Designing a nanobody against NblA

A small helical protein offers a binder a difficult mix of chemistry: nonpolar side chains that reward burial lie close to charged and polar groups that need water or a hydrogen-bond partner. The target here is one such protein, the cyanobacterial phycobilisome degradation protein NblA, and the binder is a 121-residue nanobody.

Target sequence: MILIRDLVQKVLQAGYLSLEAEEQLRNLLQTKYDSEDLNAFMNLQQAAMSGFVKQQSREIRVKSQ

Starting nanobody: QVQLVESGGGLVQPGGSLRLSCAASGFTGSIDWMNWVRQPPGKGLEWVSGIEFNFEIKTYADSVEGRFTIIRDNDKKMVYLQMTSLKTEDTAVYYCARYPTPFLPDDNDHEGQGTQVTVSS

In silico complex, binder last:
Amino acid sequence: MILIRDLVQKVLQAGYLSLEAEEQLRNLLQTKYDSEDLNAFMNLQQAAMSGFVKQQSREIRVKSQ
Amino acid sequence: QVQLVESGGGLVQPGGSLRLSCAASGFTGSIDWMNWVRQPPGKGLEWVSGIEFNFEIKTYADSVEGRFTIIRDNDKKMVYLQMTSLKTEDTAVYYCARYPTPFLPDDNDHEGQGTQVTVSS
């Protein structure tokens, strides 16, 4: 099973959060995770909010408005 | 299946205060997050605040930090959003959601009807 921290690292390196990666994160957040995984997730949330990471899902929503 | 019901919205003047409530039912032991998101008129969902239950980490969007407080009452199975110093730009339908948003924006992230907050003079 991939860890949240590993998935987050890949997304941060790519600067892009795909629909597939979002679904993986959603599923992993429903499993038991430790504080390192939580910290990794919170870093990704900050990066997405600041625009460092672009989100495929937000791009789709903007176009469909 | 967890059901979430929002309440506590209303019409207030700028500078006013409101406390929103999110009542959870059908709770399973695997829910580790609760979030508030909002939808301003004619706009998409915007994440407001979240709380992670295991470590009790509270987070806020920059636009509301210092004005809004997320509160958990585990005894009553409730999560609240205490809003103060309200501004007209806070006008929106507010939803609670189990999954962390907004970086995971999905229309399925909220399960309730929401509660309307209108800030107008």

All structures are predicted, and every binding outcome is computed from them rather than measured. Residues are numbered sequentially along each chain, without an antibody numbering scheme. Each step makes changes to the binder that is the running best, initially the starting design, for which no reliable binding position is predicted.

Step 1 is Ile31→Phe. In prediction, the variant looks like neither a better nor a worse binder than the running best. A larger, aromatic side chain leaves the nanobody just as uncertainly placed, and the change is dropped.

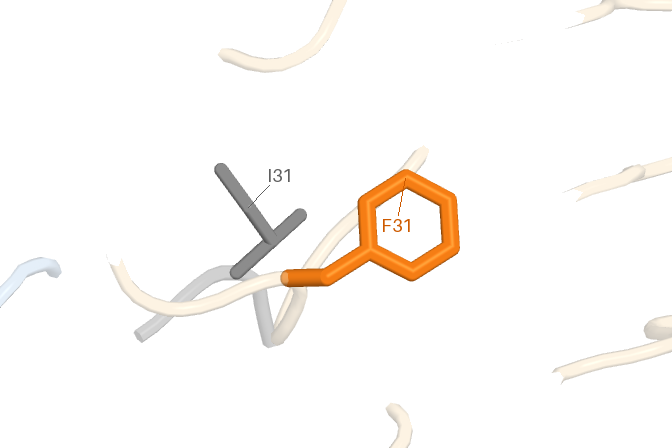
Ile31→Phe, with no target residue near enough to draw; close-ups show the old side chain in gray, the new one in orange and target residues in blue. Only one of the repeated predictions is pictured each time, with dashes for its possible hydrogen bonds; the text follows the consensus of the predictions, so the two can differ.

Step 2 combines Pro102→Phe, Phe103→Leu, Leu104→Phe and Pro105→Ala. The variant is predicted to engage the target about as strongly as the running best. Removing two prolines should loosen this hydrophobic loop, but no dependable complex emerges, and the starting design stays.

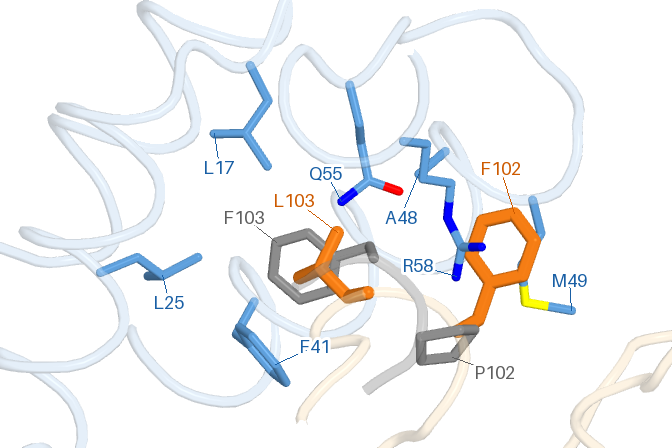
Phe103→Leu and Pro102→Phe, with target residues including Leu25, Phe41, Met49 and Arg58.

Step 3 makes Glu52→Tyr, Pro102→Glu, Pro105→Asn and Asp106→Tyr. What these changes do is reduce predicted binding. They move negative charge around and add aromatic rings, but neither design docks convincingly, so no contacts explain the loss. None is kept.

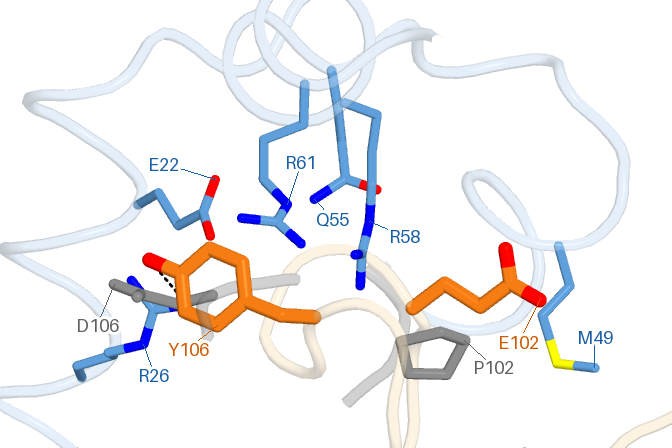
Pro102→Glu and Asp106→Tyr, with target residues including Glu22, Arg26, Arg58 and Arg61.

Step 4 tries Trp33→Met, Glu52→Ile, Phe103→Asn and Leu104→Tyr. Computed affinity sinks below that of the running best. The placement remains unresolved and no single change can be blamed, so all four are set aside.

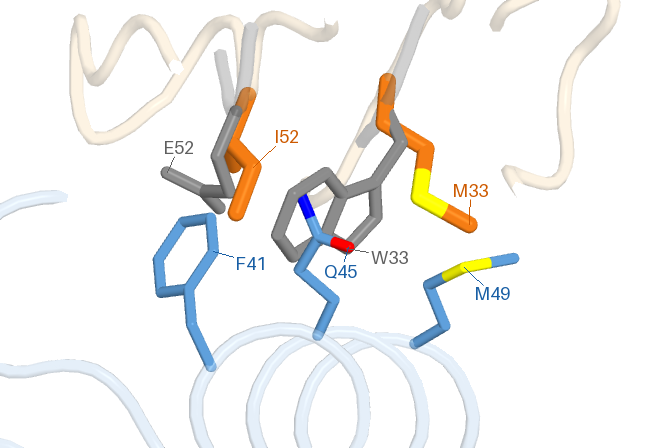
Trp33→Met and Glu52→Ile, with the old binder laid onto the new pose beside target Phe41, Gln45 and Met49.

Step 5 brings Ile57→Leu, Tyr99→Phe, Phe103→Ile and Asp109→Glu. Together they have essentially no effect on modelled binding. These mostly conservative swaps still give no trustworthy complex, and the starting design remains the running best.

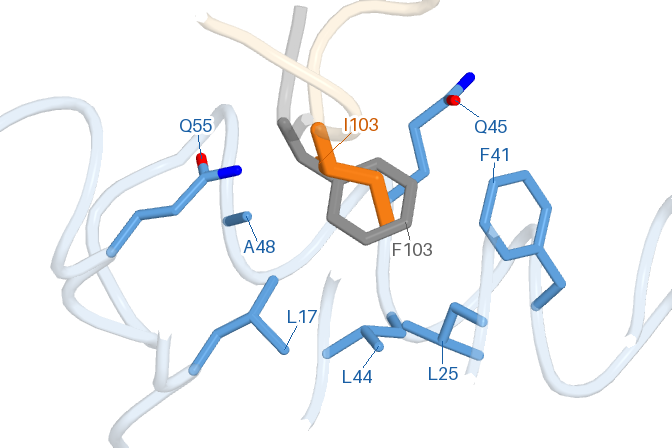
Phe103→Ile, with target residues including Leu17, Leu25, Phe41 and Leu44.

Step 6 combines Pro100→Gln, Pro102→Tyr, Phe103→Leu and Leu104→Phe. In prediction, this looks like a far better binder than the running best, and all four changes are carried forward. A defined interface now appears. Binder Tyr102 lies against target Gln45, Ala48, Met49 and Arg58, with a backbone hydrogen bond to that arginine. Binder Leu103 meets target Phe41, Leu44 and Gln45 and has a backbone hydrogen bond to target Gln55. Binder Phe104 nestles among target Glu22, Leu25, Arg26, Leu29 and Phe41. Such side chains suit a helical surface made of nonpolar residues and the carbon stems of polar ones.

Binder Gln100 makes no consistent contact, so any contribution from it may come through loop shape. Leu103 and Phe104 also appear in the step 2 binder without benefit, which suggests that they depend on the surrounding loop. The gain belongs to the set.

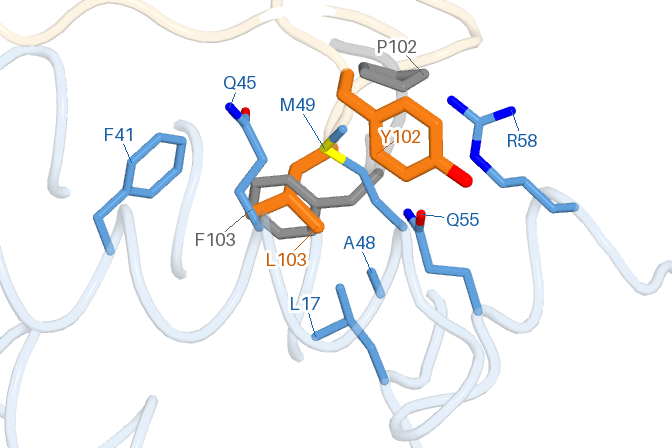
Phe103→Leu and Pro102→Tyr, with target residues including Phe41, Gln45, Met49, Gln55 and Arg58.

Step 7 makes Glu52→Tyr, Ile57→Trp, Tyr102→His and Pro105→Tyr. The variant is predicted to engage the target far less strongly than the running best, and is dropped. Beforehand, binder Glu52 hydrogen-bonds to target Tyr33, binder Ile57 touches target Met42, and binder Pro105 rests on target Arg58. Afterwards there is no reliable placement. Three bulkier residues may crowd the interface, while histidine may cover less than tyrosine does.

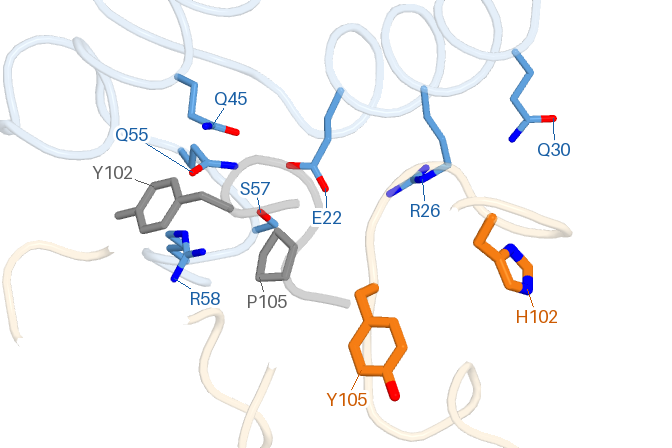
Tyr102→His and Pro105→Tyr, laid onto the earlier pose near target Glu22, Arg26, Gln45 and Arg58.

Step 8 tries Asp32→Asn, Tyr102→Trp, Leu103→Gln and Asp106→Glu. Their net effect is to reduce predicted binding sharply, and none is kept. The nanobody shifts. Its Trp102 moves onto target Leu17, Glu22, Leu25, Phe41 and Leu44, while its Phe104 leaves target Glu22, Leu25 and Arg26 for Arg58. Binder Gln103 ends up against target Met49. A new hydrogen bond from binder Asn32 to the backbone of target Leu29 does not make up the difference. Plausibly, a larger ring followed by a polar residue cannot preserve the loop's fit.

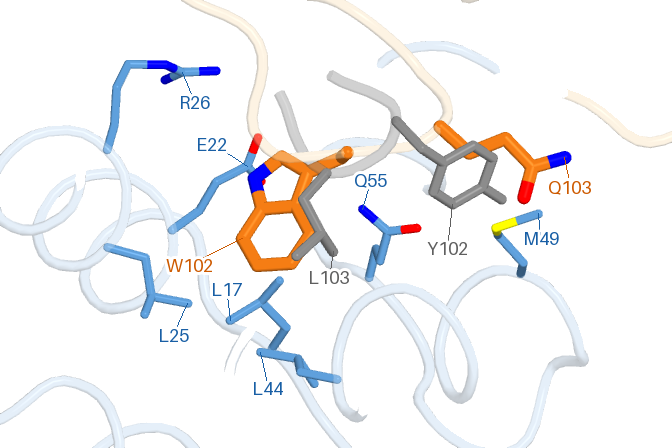
Tyr102→Trp and Leu103→Gln, with target residues including Leu17, Glu22, Leu25, Leu44 and Met49.

Step 9 is Phe55→Ile. Expected affinity falls far below that of the running best, so phenylalanine stays. Its ring covers target Asp34, Ser35 and Leu38, where a loop enters a helix, and with isoleucine the whole complex becomes uncertain. Hydrophobicity alone seems insufficient here, and the ring's reach or flat face probably matters.

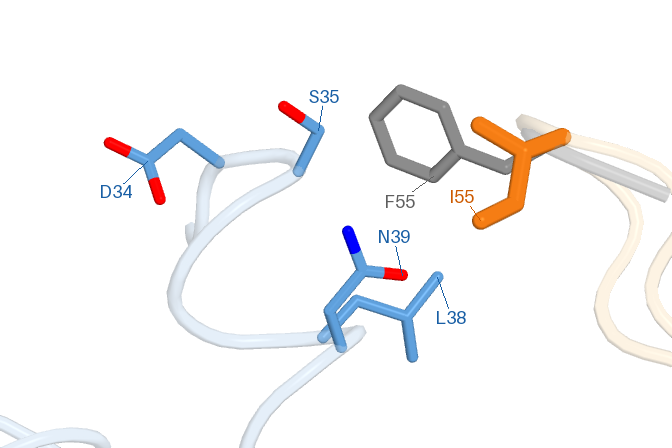
Phe55→Ile, laid onto the earlier pose beside target Asp34, Ser35, Leu38 and Asn39.

Step 10 is Ile57→Tyr. The change improves predicted binding and joins the running best. Isoleucine reaches only target Met42, whereas tyrosine spans both Leu38 and Met42, a helical turn apart. Broader coverage of this nonpolar ridge is a likely reason for the gain. Elsewhere, binder Leu45 acquires a backbone hydrogen bond to target Arg61, which may also help.

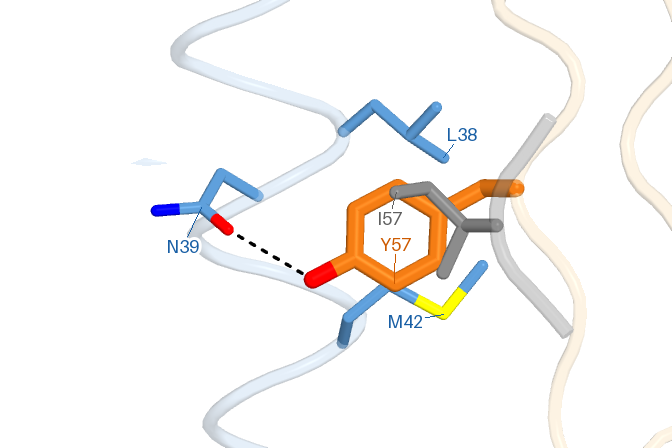
Ile57→Tyr, with target Leu38, Asn39 and Met42.

Step 11 is Trp33→Phe. The modelled variant looks like a worse binder than the running best and is dropped. Binder Trp33 hydrogen-bonds to target Tyr33 and presses against target Leu38, Phe41 and Met42. Phenylalanine instead touches target Leu29 and Tyr33. It is smaller and lacks the indole NH, so the loss probably reflects both packing and hydrogen bonding.

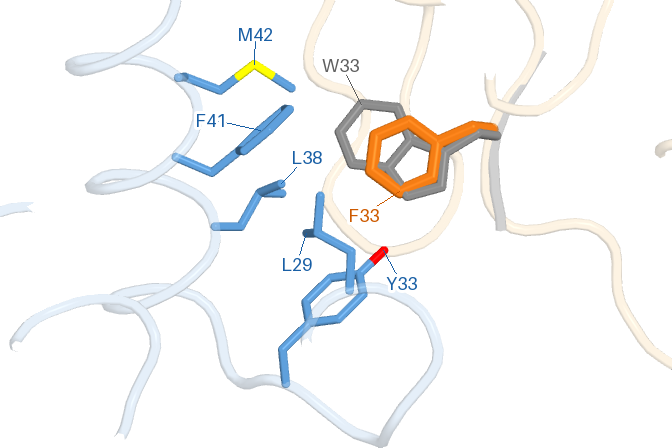
Trp33→Phe, with target Leu29, Tyr33, Leu38, Phe41 and Met42.

Step 12 is Thr101→Gly. The variant is computed to engage the target less strongly than the running best, so threonine stays. Threonine only grazes target Phe41 and Gln45, and glycine grazes just the latter. The bond between binder Leu45 and target Arg61 also disappears. With so little direct contact at stake, glycine may act by loosening the loop that follows it.

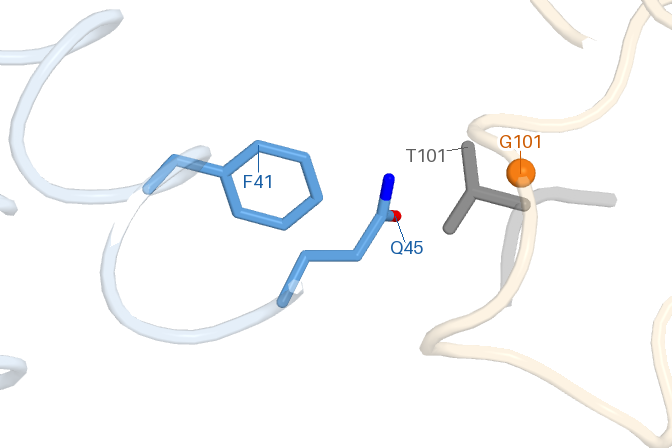
Thr101→Gly, with target Phe41 and Gln45.

Step 13 combines Trp33→Phe, Glu52→Asp, Tyr57→Lys and Tyr102→Ile. What they do is greatly reduce predicted binding, and they are discarded. No clear docking remains. Both hydrogen-bond partners of target Tyr33 are altered, a charge replaces the ring over target Leu38 and Met42, and the ring beside target Met49 is gone. Trp33→Phe is unfavorable alone, but the larger loss suggests that the others add to it.

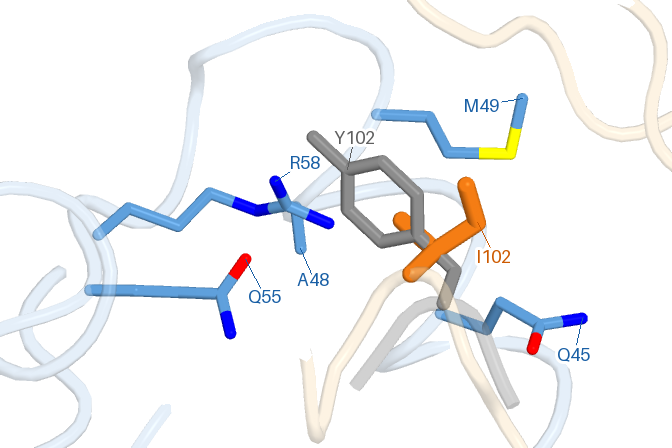
Tyr102→Ile, with target Gln45, Ala48, Met49, Gln55 and Arg58.

Step 14 makes Glu52→Gly, Phe55→Ser, Tyr57→Leu and Leu103→Trp. Predicted affinity drops far below that of the running best, which stands. The variant finds no settled position. Three binder side chains that touch target Leu38 shrink at once, and tryptophan may be too large for the space by target Phe41 and Leu44. These effects cannot be separated.

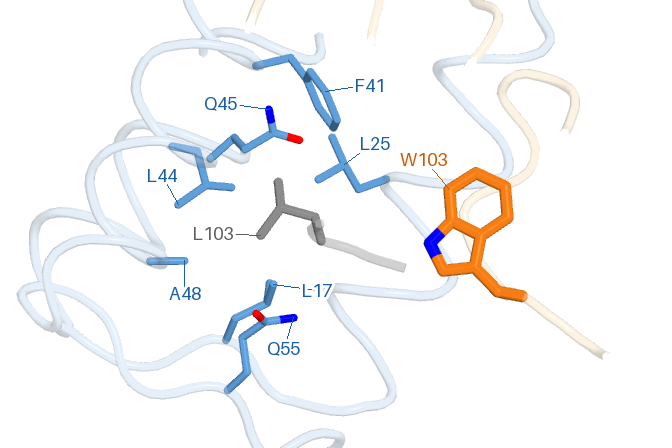
Leu103→Trp, laid onto the earlier pose near target Leu25, Phe41, Leu44 and Gln45.

Step 15 is Pro105→Trp. The change weakens modelled binding and is not kept. Tryptophan still lies against target Arg58 and Arg61, but the backbone hydrogen bonds to Arg61 from binder positions 105 and 45 are lost. Binder Asp106 also comes close to target Glu22, pairing like charges. The compact proline probably holds the loop in a shape that suits these polar neighbors.

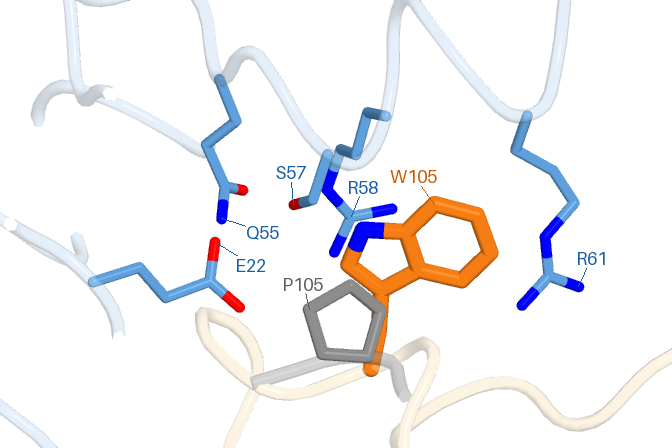
Pro105→Trp, with target Glu22, Gln55, Ser57, Arg58 and Arg61.

Step 16 tries Glu52→Leu, Tyr57→Asn, Phe104→Asn and Asp107→Glu. In prediction, the variant looks like a far worse binder than the running best, and it is dropped. Its placement is unreliable. Small amides replace two rings that cover nonpolar target surface, leucine cannot supply the side-chain hydrogen bond to target Tyr33, and lengthening binder Asp107 may disturb its salt bridge with target Arg26. Any of these could contribute.

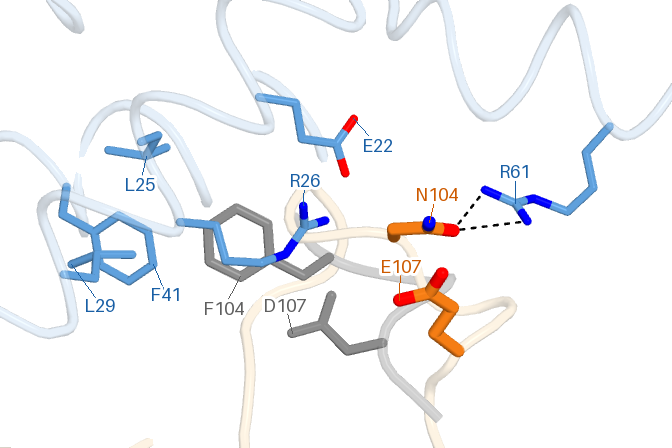
Phe104→Asn and Asp107→Glu, with target residues including Leu25, Arg26, Leu29 and Phe41.

Step 17 is Tyr102→Arg. The variant is predicted to engage the target far less strongly than the running best, so tyrosine stays. This single change leaves no well-defined complex. Arginine probably substitutes poorly for a ring against target Ala48 and Met49, and it would bring positive charge close to target Arg58.

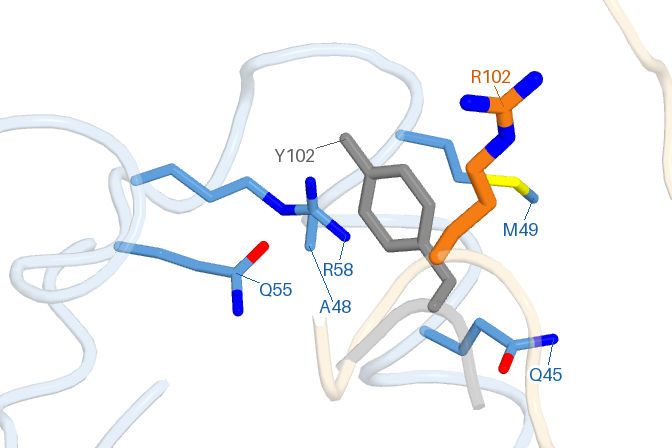
Tyr102→Arg, with target Gln45, Ala48, Met49, Gln55 and Arg58.

The best design overall comes from step 10 and carries Ile57→Tyr, Pro100→Gln, Pro102→Tyr, Phe103→Leu and Leu104→Phe. It is predicted to bind far better than the start, with moderate confidence in the modelled interface.

Final nanobody: QVQLVESGGGLVQPGGSLRLSCAASGFTGSIDWMNWVRQPPGKGLEWVSGIEFNFEYKTYADSVEGRFTIIRDNDKKMVYLQMTSLKTEDTAVYYCARYQTYLFPDDNDHEGQGTQVTVSS

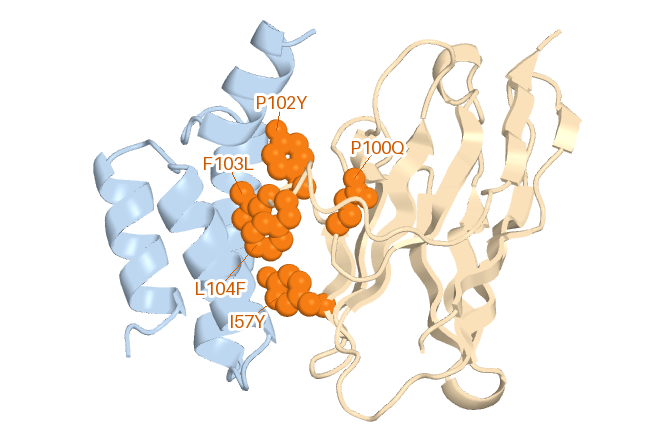
The whole final complex, with the target in pale blue, the binder in pale orange and side chains that differ from the start as orange spheres.

The predictions favor a binder that covers NblA's nonpolar helical surface with two groups of side chains. One is the loop of Tyr102, Leu103 and Phe104, an aliphatic residue between two rings, stretching from target Met49 across Phe41 to Leu25. The other surrounds target Leu38 with binder Trp33, Phe55 and Tyr57, each favored over a smaller residue in a single change. Polar contacts complete the modelled interface: binder Trp33 and Glu52 hydrogen-bond to target Tyr33, while binder Asp106 and Asp107 form salt bridges with target Arg61 and Arg26, respectively.

The predictions also favor keeping binder Thr101 over glycine and Pro105 over tryptophan, probably for loop shape. They disfavor arginine at binder position 102 and trading away the rings at 55 and 57. Less certainly, because the evidence comes from combined changes, they also disfavor polar side chains at 103 and 104 and replacing Glu52.